# Shaping a nanobody against a Leptospira DUF1508 protein

Target, a DUF1508 domain-containing protein from Leptospira: MKQYKSCLGVSELSNWKFFYKETSNGIYHFLGLRNSGNEVSYHGEGYDEVLSKCIEFAKIVEKNIQNI

Starting binder, a 125-residue nanobody: QVQLVESGGGSVQAGGSLRLSCAASGYTLSDYLVGWFRQAPGKEREGVAALIPSFGLTYYADSVKGRFTVSLDNAKNTVYLQMNSLKPEDTALYYCAATSLGNLSPFIPSKFDYWGQGTQVTVSA

Folding the sequences together gives this model.
Amino acid sequence: MKQYKSCLGVSELSNWKFFYKETSNGIYHFLGLRNSGNEVSYHGEGYDEVLSKCIEFAKIVEKNIQNI
Amino acid sequence: QVQLVESGGGSVQAGGSLRLSCAASGYTLSDYLVGWFRQAPGKEREGVAALIPSFGLTYYADSVKGRFTVSLDNAKNTVYLQMNSLKPEDTALYYCAATSLGNLSPFIPSKFDYWGQGTQVTVSA
């Protein structure tokens, strides 16, 4: 986690924390961690797009937990 | 008892097309995250494409966007990878993999529980 920075402002996913890093060629790597241990990640160009994908994944994981 | 079997690999010239198949038994693919990975000699296994069928969502590595399409046939419990405009750099052993929706990291091989044995794709210049 030393290479990752915190991402704030995802209030609708209070059980989750999001982190990101940017590589030297401009690729963003996002990691989302749920307090229960569930994990999501994605990478690509464009901070907002990659964050949006990780938020989408976290919502899918939340729905899967409710259906278990 | 859960099995994934890839097929459809082969040799083509650059610019050609191939369709890979991944047939599953022992579980219903539409309930999973399904991914296609590839490994060229001397390189790490890398994610190529992924599908979350229950949400109708697809994801592609930047290197294959616009050329590859992933889809599912529910009746056959089979995922396809349509590969168009093939390049020599697409030469690799291609794997399908599946994992539950408990964690979603579509391009990270270590996050997938179930793997096929792979099918070879060779693209000549």

The target site combines a strand, Gly37 to His43, with a helix face running from Lys53 to Asn64. The binder's CDR3 loop lies along the strand and reaches toward the helix, which CDR2 also touches. Numbering is sequential along each chain, with no antibody scheme applied.

All structures and effects on binding come from computer modelling rather than measurement. Each trial makes swaps in the binder and is compared with the template, the best design up to that point.

## 1. Ser105 and Phe107

Ser105 to Asn with Phe107 to Pro, both in CDR3, is predicted to be very harmful. Ser105 hydrogen-bonds to the backbone and side chain of target Ser41, while Phe107 rests against target Tyr42 and His43. The variant cannot be placed reliably; a longer side chain at 105 or a proline kink could each disturb the fit along the strand.

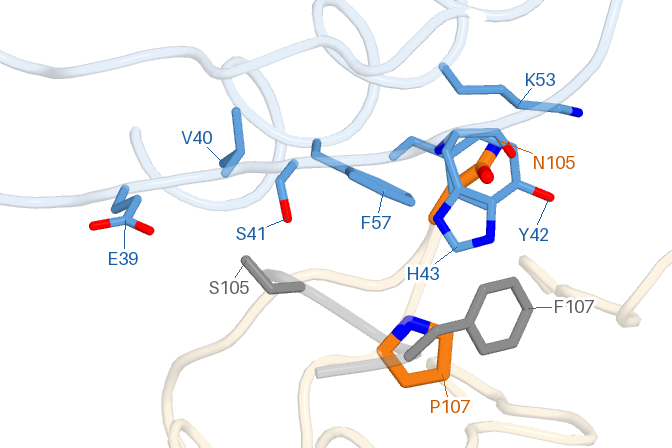
Ser105 to Asn and Phe107 to Pro, overlaid on the template's pose near target Ser41, Tyr42 and His43, with old side chains gray, new ones orange and target residues blue. Only one of the repeated predictions is pictured each time, with dashes for its possible hydrogen bonds; a bond that most other predictions lack is treated as absent in the text.

## 2. Leu104 and Lys111

Leu104 to Tyr plus Lys111 to Glu, in CDR3, is expected to give a much weaker binder. Leu104 pairs its backbone with target Glu39 and Ser41 and nestles among target Phe57, Ile60 and Val61. Lys111 forms a salt bridge with Glu39. No dependable pose emerges, perhaps because tyrosine crowds the hydrophobic patch, glutamate repels Glu39, or both.

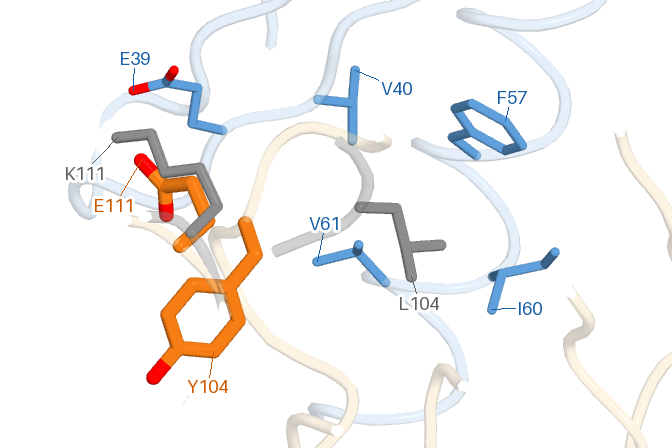
Leu104 to Tyr and Lys111 to Glu, overlaid on the template's pose near target Glu39, Phe57, Ile60 and Val61.

## 3. Tyr59 and Pro106

Combining Tyr59 to Phe with Pro106 to Gly is predicted to be severely damaging. Tyr59, in CDR2, touches target Tyr42, Lys53 and Phe57 and hydrogen-bonds to Glu56; Pro106, in CDR3, sits against Tyr42 and Phe57. The new pose is uncertain, but phenylalanine lacks the hydroxyl, and glycine removes nonpolar surface while loosening the loop.

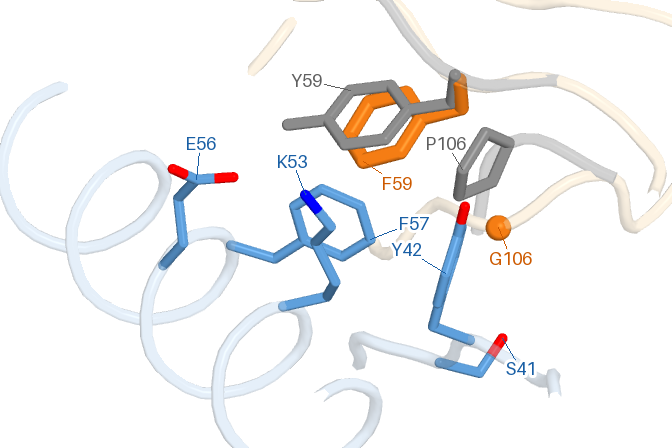
Tyr59 to Phe and Pro106 to Gly, overlaid on the template's pose near target Tyr42, Glu56 and Phe57.

## 4. Leu57 and Leu101

A far weaker binder is expected from Leu57 to Val with Leu101 to Phe. Leu57 in CDR2 touches target Glu56, and Leu101 in CDR3 touches target Asn64. The variant finds no convincing placement, and these modest contacts do not explain why.

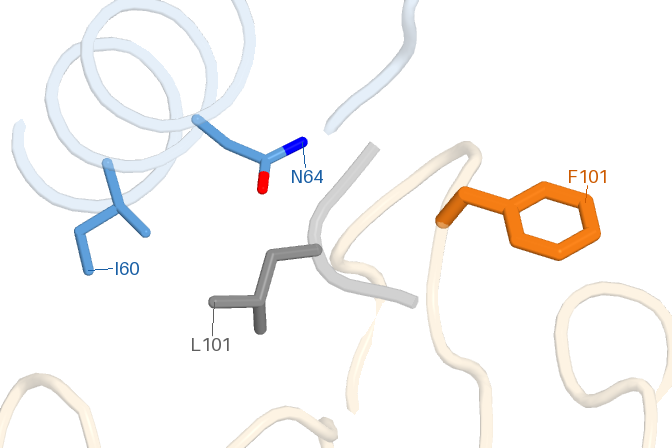
Leu101 to Phe, overlaid on the template's pose beside target Ile60 and Asn64.

## 5. Phe107

Phe107 to Gln is predicted to be helpful, and Gln107 enters the template. Glutamine still lies against target Tyr42 and His43, and adds hydrogen bonds to the backbone and side chain of His43. An amide can satisfy polar groups that a phenyl ring only covers, which probably outweighs binder Tyr59 losing its contacts with target Lys53, Glu56 and Phe57.

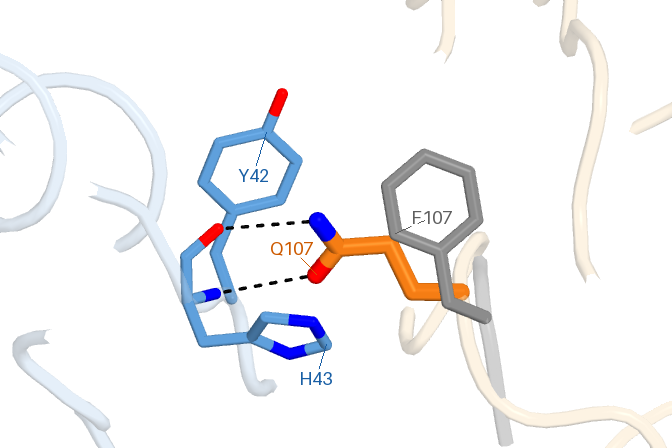
Phe107 to Gln beside target Tyr42 and His43.

## 6. Leu104

Leu104 to Pro is predicted to do great harm. Proline touches target Val40, Phe57 and Val61, but loses Ile60 and the backbone hydrogen bonds to Glu39 and Ser41. It has no backbone NH to donate, so broken strand pairing is the likely cause.

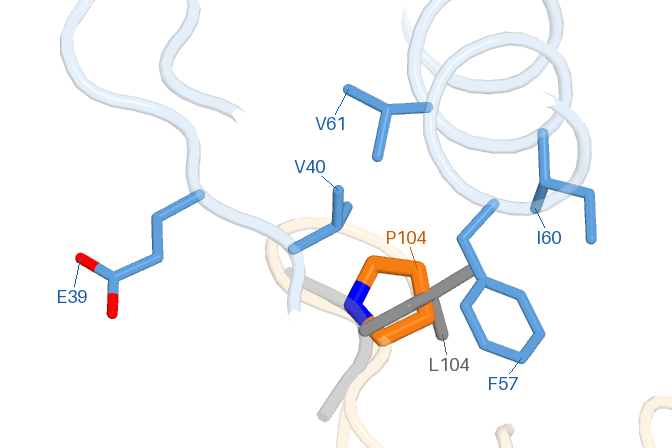
Leu104 to Pro among target Glu39, Val40, Phe57, Ile60 and Val61.

## 7. Leu104

With Leu104 to Met, the design is expected to be a weaker binder. Backbone pairing survives, as do contacts with target Phe57 and Ile60, but methionine trades Val61 for Val40, and binder Pro106 loses target Tyr42. A flexible, unbranched chain seems to fill this patch less well.

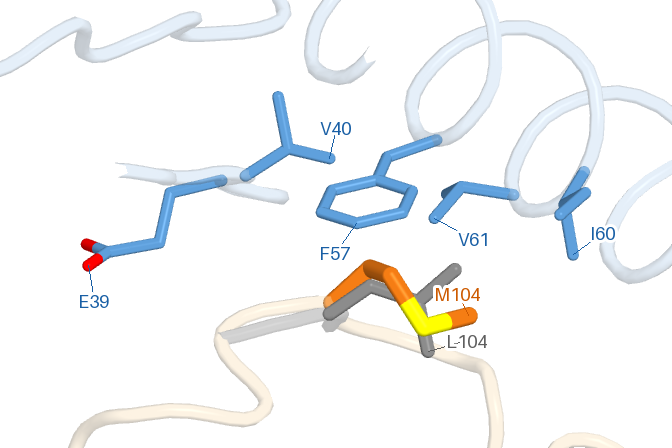
Leu104 to Met among target Val40, Phe57, Ile60 and Val61.

## 8. Pro106

Pro106 to Arg is predicted to be highly damaging. Proline lies against the rings of target Tyr42 and Phe57, whereas the arginine variant has no trustworthy pose. A long, charged side chain probably suits this aromatic surface poorly.

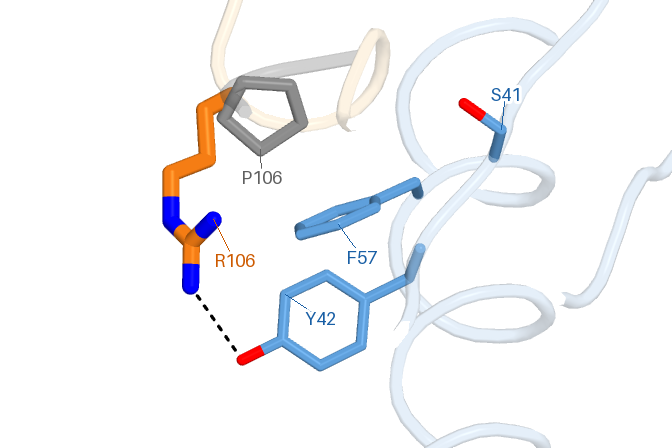
Pro106 to Arg near target Ser41, Tyr42 and Phe57.

## 9. Gly102 and Pro106

Gly102 to Asp together with Pro106 to Ile is predicted to be advantageous, and both CDR3 swaps join the template. Asp102 keeps the backbone hydrogen bond to target Asn38, and Ile106 keeps contact with Tyr42 and Phe57. Binder Tyr59 leaves Tyr42, regaining target Lys53 and its hydrogen bond to Glu56. Isoleucine may cover the rings better, or replacing glycine may steady the loop; the effects cannot be separated.

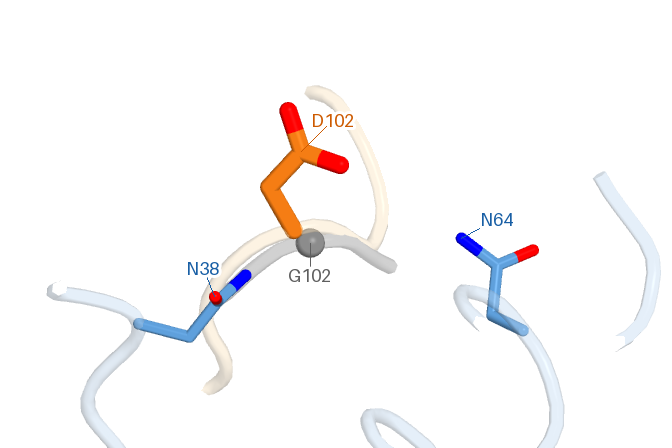
Gly102 to Asp near target Asn38 and Asn64.

## 10. Tyr59 and Leu104

Tyr59 to Trp with Leu104 to Tyr is expected to weaken binding greatly. Both original residues fit against the target helix, Tyr59 at Lys53, Glu56 and Phe57, and Leu104 at Phe57, Ile60 and Val61. The variant's placement is unresolved, and either larger ring might be too bulky.

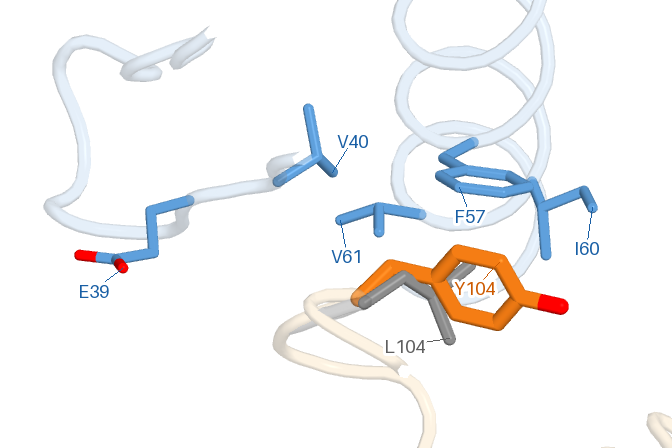
Leu104 to Tyr near target Phe57, Ile60 and Val61.

## 11. Asn103 and Gln107

The CDR3 pair Asn103 to Ser and Gln107 to Thr is predicted to be very harmful. Serine preserves asparagine's contact with target Glu39, including the hydrogen bond to its backbone. Threonine only grazes His43, giving up the hydrogen bonds there and the Tyr42 contact, and binder Tyr59 lies less closely against target Glu56. Shorter reach at 107 looks the likelier cause, though it is not isolated.

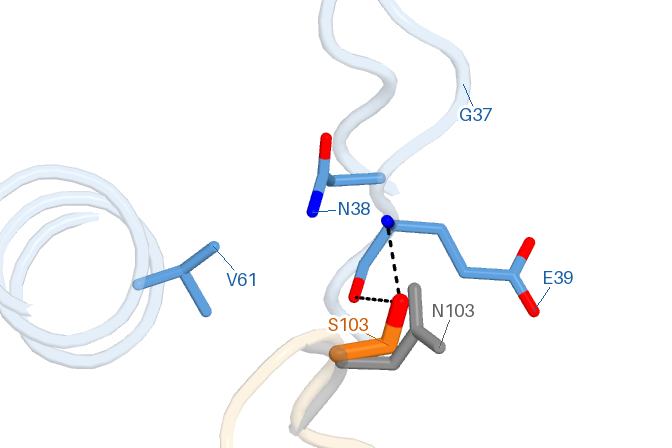
Asn103 to Ser beside target Asn38 and Glu39.

## 12. Tyr59 and Gln107

Changing Tyr59 to Val and Gln107 to Asn is expected to yield a much weaker binder. The originals hydrogen-bond to target Glu56 and His43, respectively. No reliable pose is found, but valine has no hydroxyl, and asparagine carries its amide on a shorter arm that may not reach.

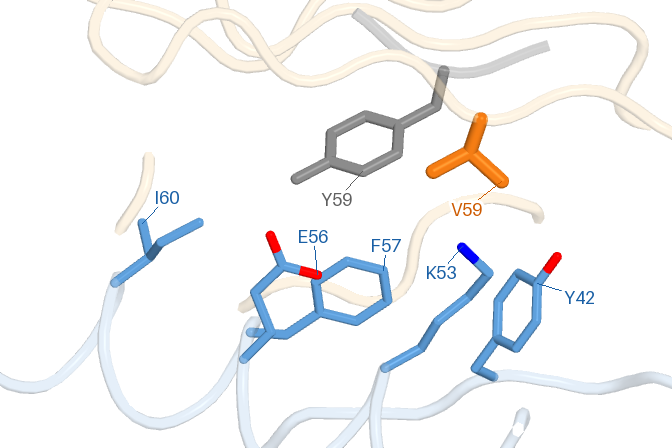
Tyr59 to Val near target Lys53, Glu56 and Phe57.

## 13. Asp102 and Ile108

Asp102 to Asn with Ile108 to Val is predicted to be harmless but no improvement, so the template stays. Asn102 retains the backbone hydrogen bond to target Asn38, suggesting that negative charge is unnecessary here. Ile108, in CDR3, only brushes target Ser41 and His43, and valine brushes just Ser41, so little appears to be at stake.

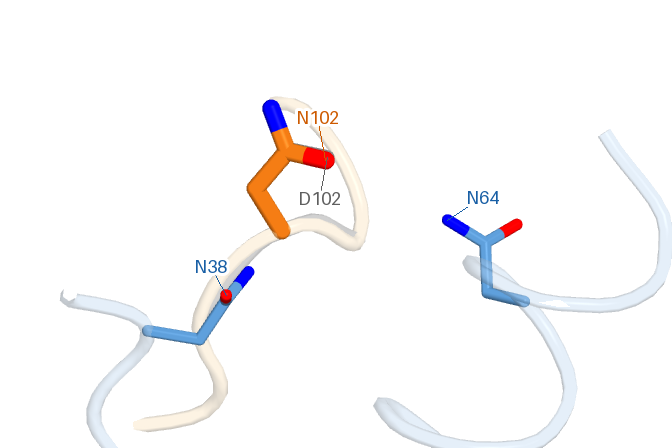
Asp102 to Asn near target Asn38 and Asn64.

## 14. Leu101 and Asn103

Leu101 to Asn plus Asn103 to Leu is predicted to be severely damaging. Leu101 rests against target Asn64, and Asn103 hydrogen-bonds to the backbone of target Glu39. The variant lacks a credible pose. Leucine's side chain cannot hydrogen-bond, which may matter at 103, though the lost nonpolar contact at 101 could also contribute.

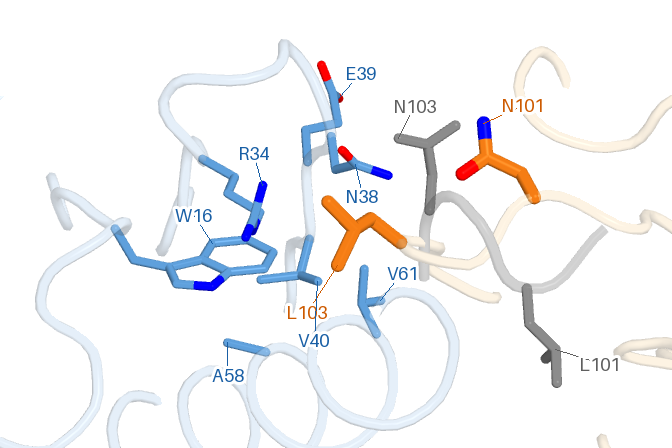
Leu101 to Asn and Asn103 to Leu, overlaid on the template's pose near target Asn38, Glu39 and Val61.

## 15. Leu57 and Leu104

Leu57 to Ala with Leu104 to Ile is expected to make a stronger binder, and both swaps are carried forward. Leu57, by now touching target Ile60, gives way to an alanine with no lasting target contact. Ile104 keeps the pairing with Glu39 and Ser41 and the contacts with Phe57, Ile60 and Val61. The contacts do not explain the gain; isoleucine's preference for strand conformations may help, but neither swap is tested alone.

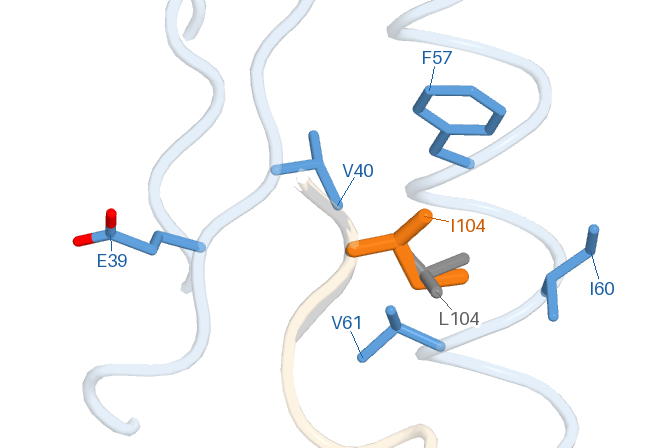
Leu104 to Ile among target Glu39, Phe57, Ile60 and Val61.

## 16. Tyr59 and Asn103

Tyr59 to Glu with Asn103 to Ser is predicted to be strongly harmful. Ser103 keeps its contacts with target Glu39. Glu59 gains a salt bridge to target Lys53 and a hydrogen bond to Tyr42, but abandons Glu56 and Phe57. The pose shifts, and binder Ile52 loses target Ile60. The new polar bonds apparently cannot make up for what the swaps cost.

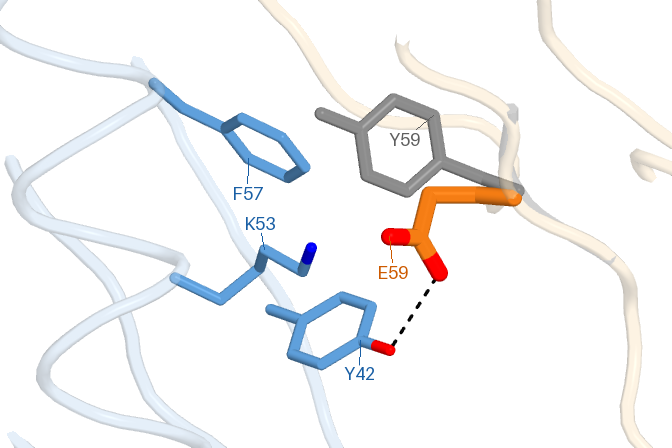
Tyr59 to Glu near target Tyr42, Lys53 and Phe57, with the old binder overlaid on the new pose.

## 17. Ile104 and Ser105

A far weaker binder is expected when Ile104 to Lys accompanies Ser105 to Arg. Ile104 occupies the hydrophobic patch around target Phe57, and Ser105 hydrogen-bonds to target Ser41. The variant cannot be positioned with confidence, plausibly because long, charged side chains fit neither close-set site.

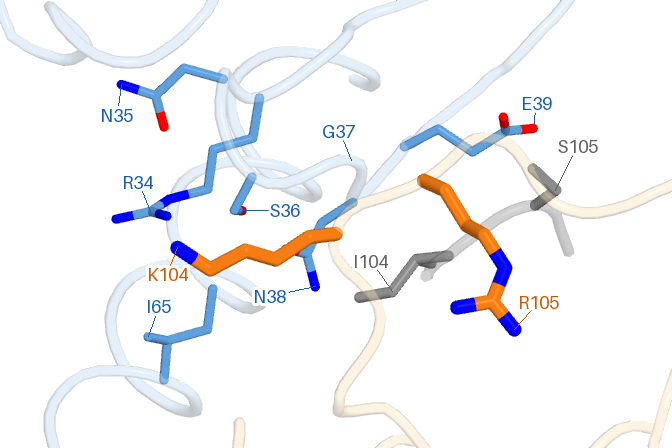
Ile104 to Lys and Ser105 to Arg, overlaid on the template's pose near target Arg34 to Glu39 and Ile65.

## 18. Tyr59 and Ile104

Tyr59 to Arg with Ile104 to Pro is predicted to be very damaging. Tyr59 hydrogen-bonds to target Glu56, and Ile104 pairs with the target strand. The new pose is uncertain. Proline alone breaks that pairing in trial 6, so this result says little about arginine.

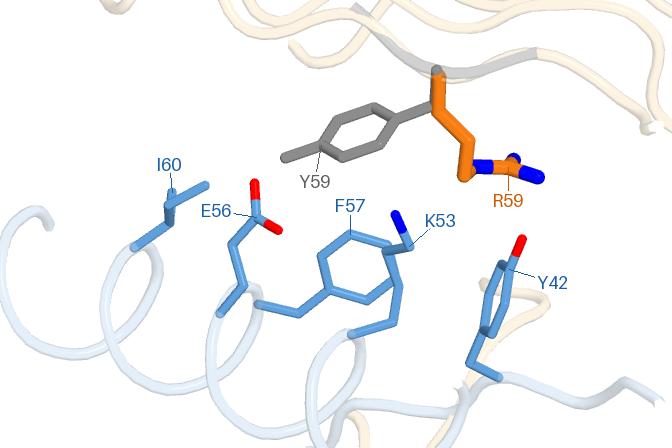
Tyr59 to Arg, overlaid on the template's pose near target Lys53, Glu56 and Phe57.

## 19. Tyr59 and Ile104

Tyr59 to Leu plus Ile104 to Phe is expected to bind much more weakly. The original residues both touch target Phe57, and no dependable pose remains without them. Leucine lacks the hydroxyl for target Glu56, while phenylalanine may overfill the space beside Ile60 and Val61.

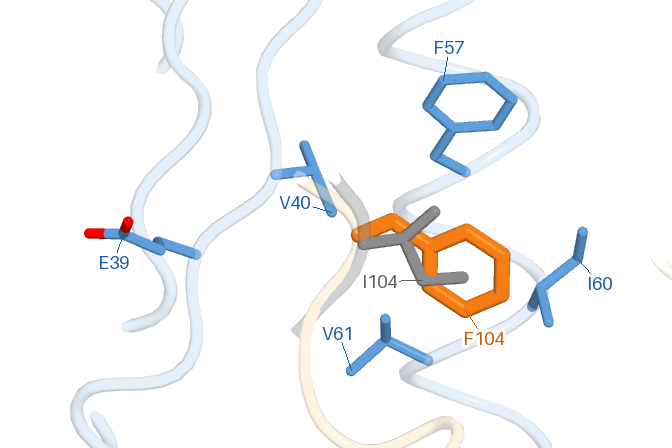
Ile104 to Phe near target Phe57, Ile60 and Val61.

## The final design and what the target wants

The best design comes from trial 15: QVQLVESGGGSVQAGGSLRLSCAASGYTLSDYLVGWFRQAPGKEREGVAALIPSFGATYYADSVKGRFTVSLDNAKNTVYLQMNSLKPEDTALYYCAATSLDNISIQIPSKFDYWGQGTQVTVSA

It carries Leu57 to Ala, Gly102 to Asp, Leu104 to Ile, Pro106 to Ile and Phe107 to Gln. It is predicted to bind far better than the start, with a confidently modelled interface.

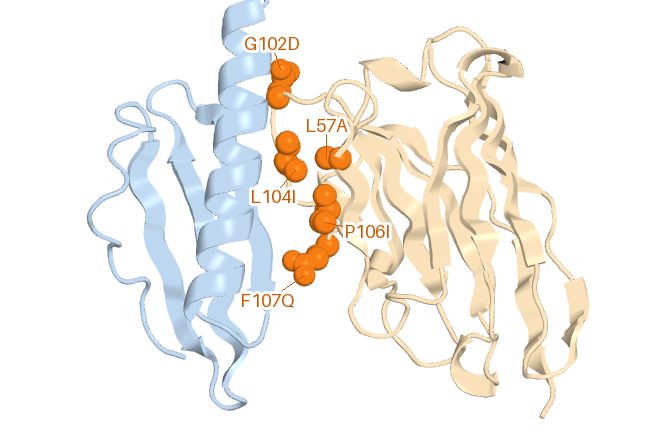
The final complex, with the target pale blue, the binder pale orange and side chains that differ from the start as orange spheres.

The predictions favor a CDR3 that pairs with the target strand while filling the hydrophobic patch on the helix. Binder position 104 does both and suits a branched aliphatic residue, isoleucine or leucine. Position 106 suits a compact nonpolar side chain against target Tyr42 and Phe57, and 107 favors glutamine, which reaches His43 with hydrogen bonds. Position 102 accepts aspartate or asparagine.

The favored design also keeps binder Asn103 and Ser105 bonded to the strand, Lys111 paired with target Glu39, and Tyr59 bonded to target Glu56, although these positions change only in paired swaps. Binder Ile52, Phe55 and Leu101 add nonpolar contact along the helix, while 57 can be small.

The clearest things to avoid are proline or methionine at 104 and arginine at 106. Paired swaps also caution against aromatic or charged residues at 104, shorter side chains at 107 and replacing Tyr59.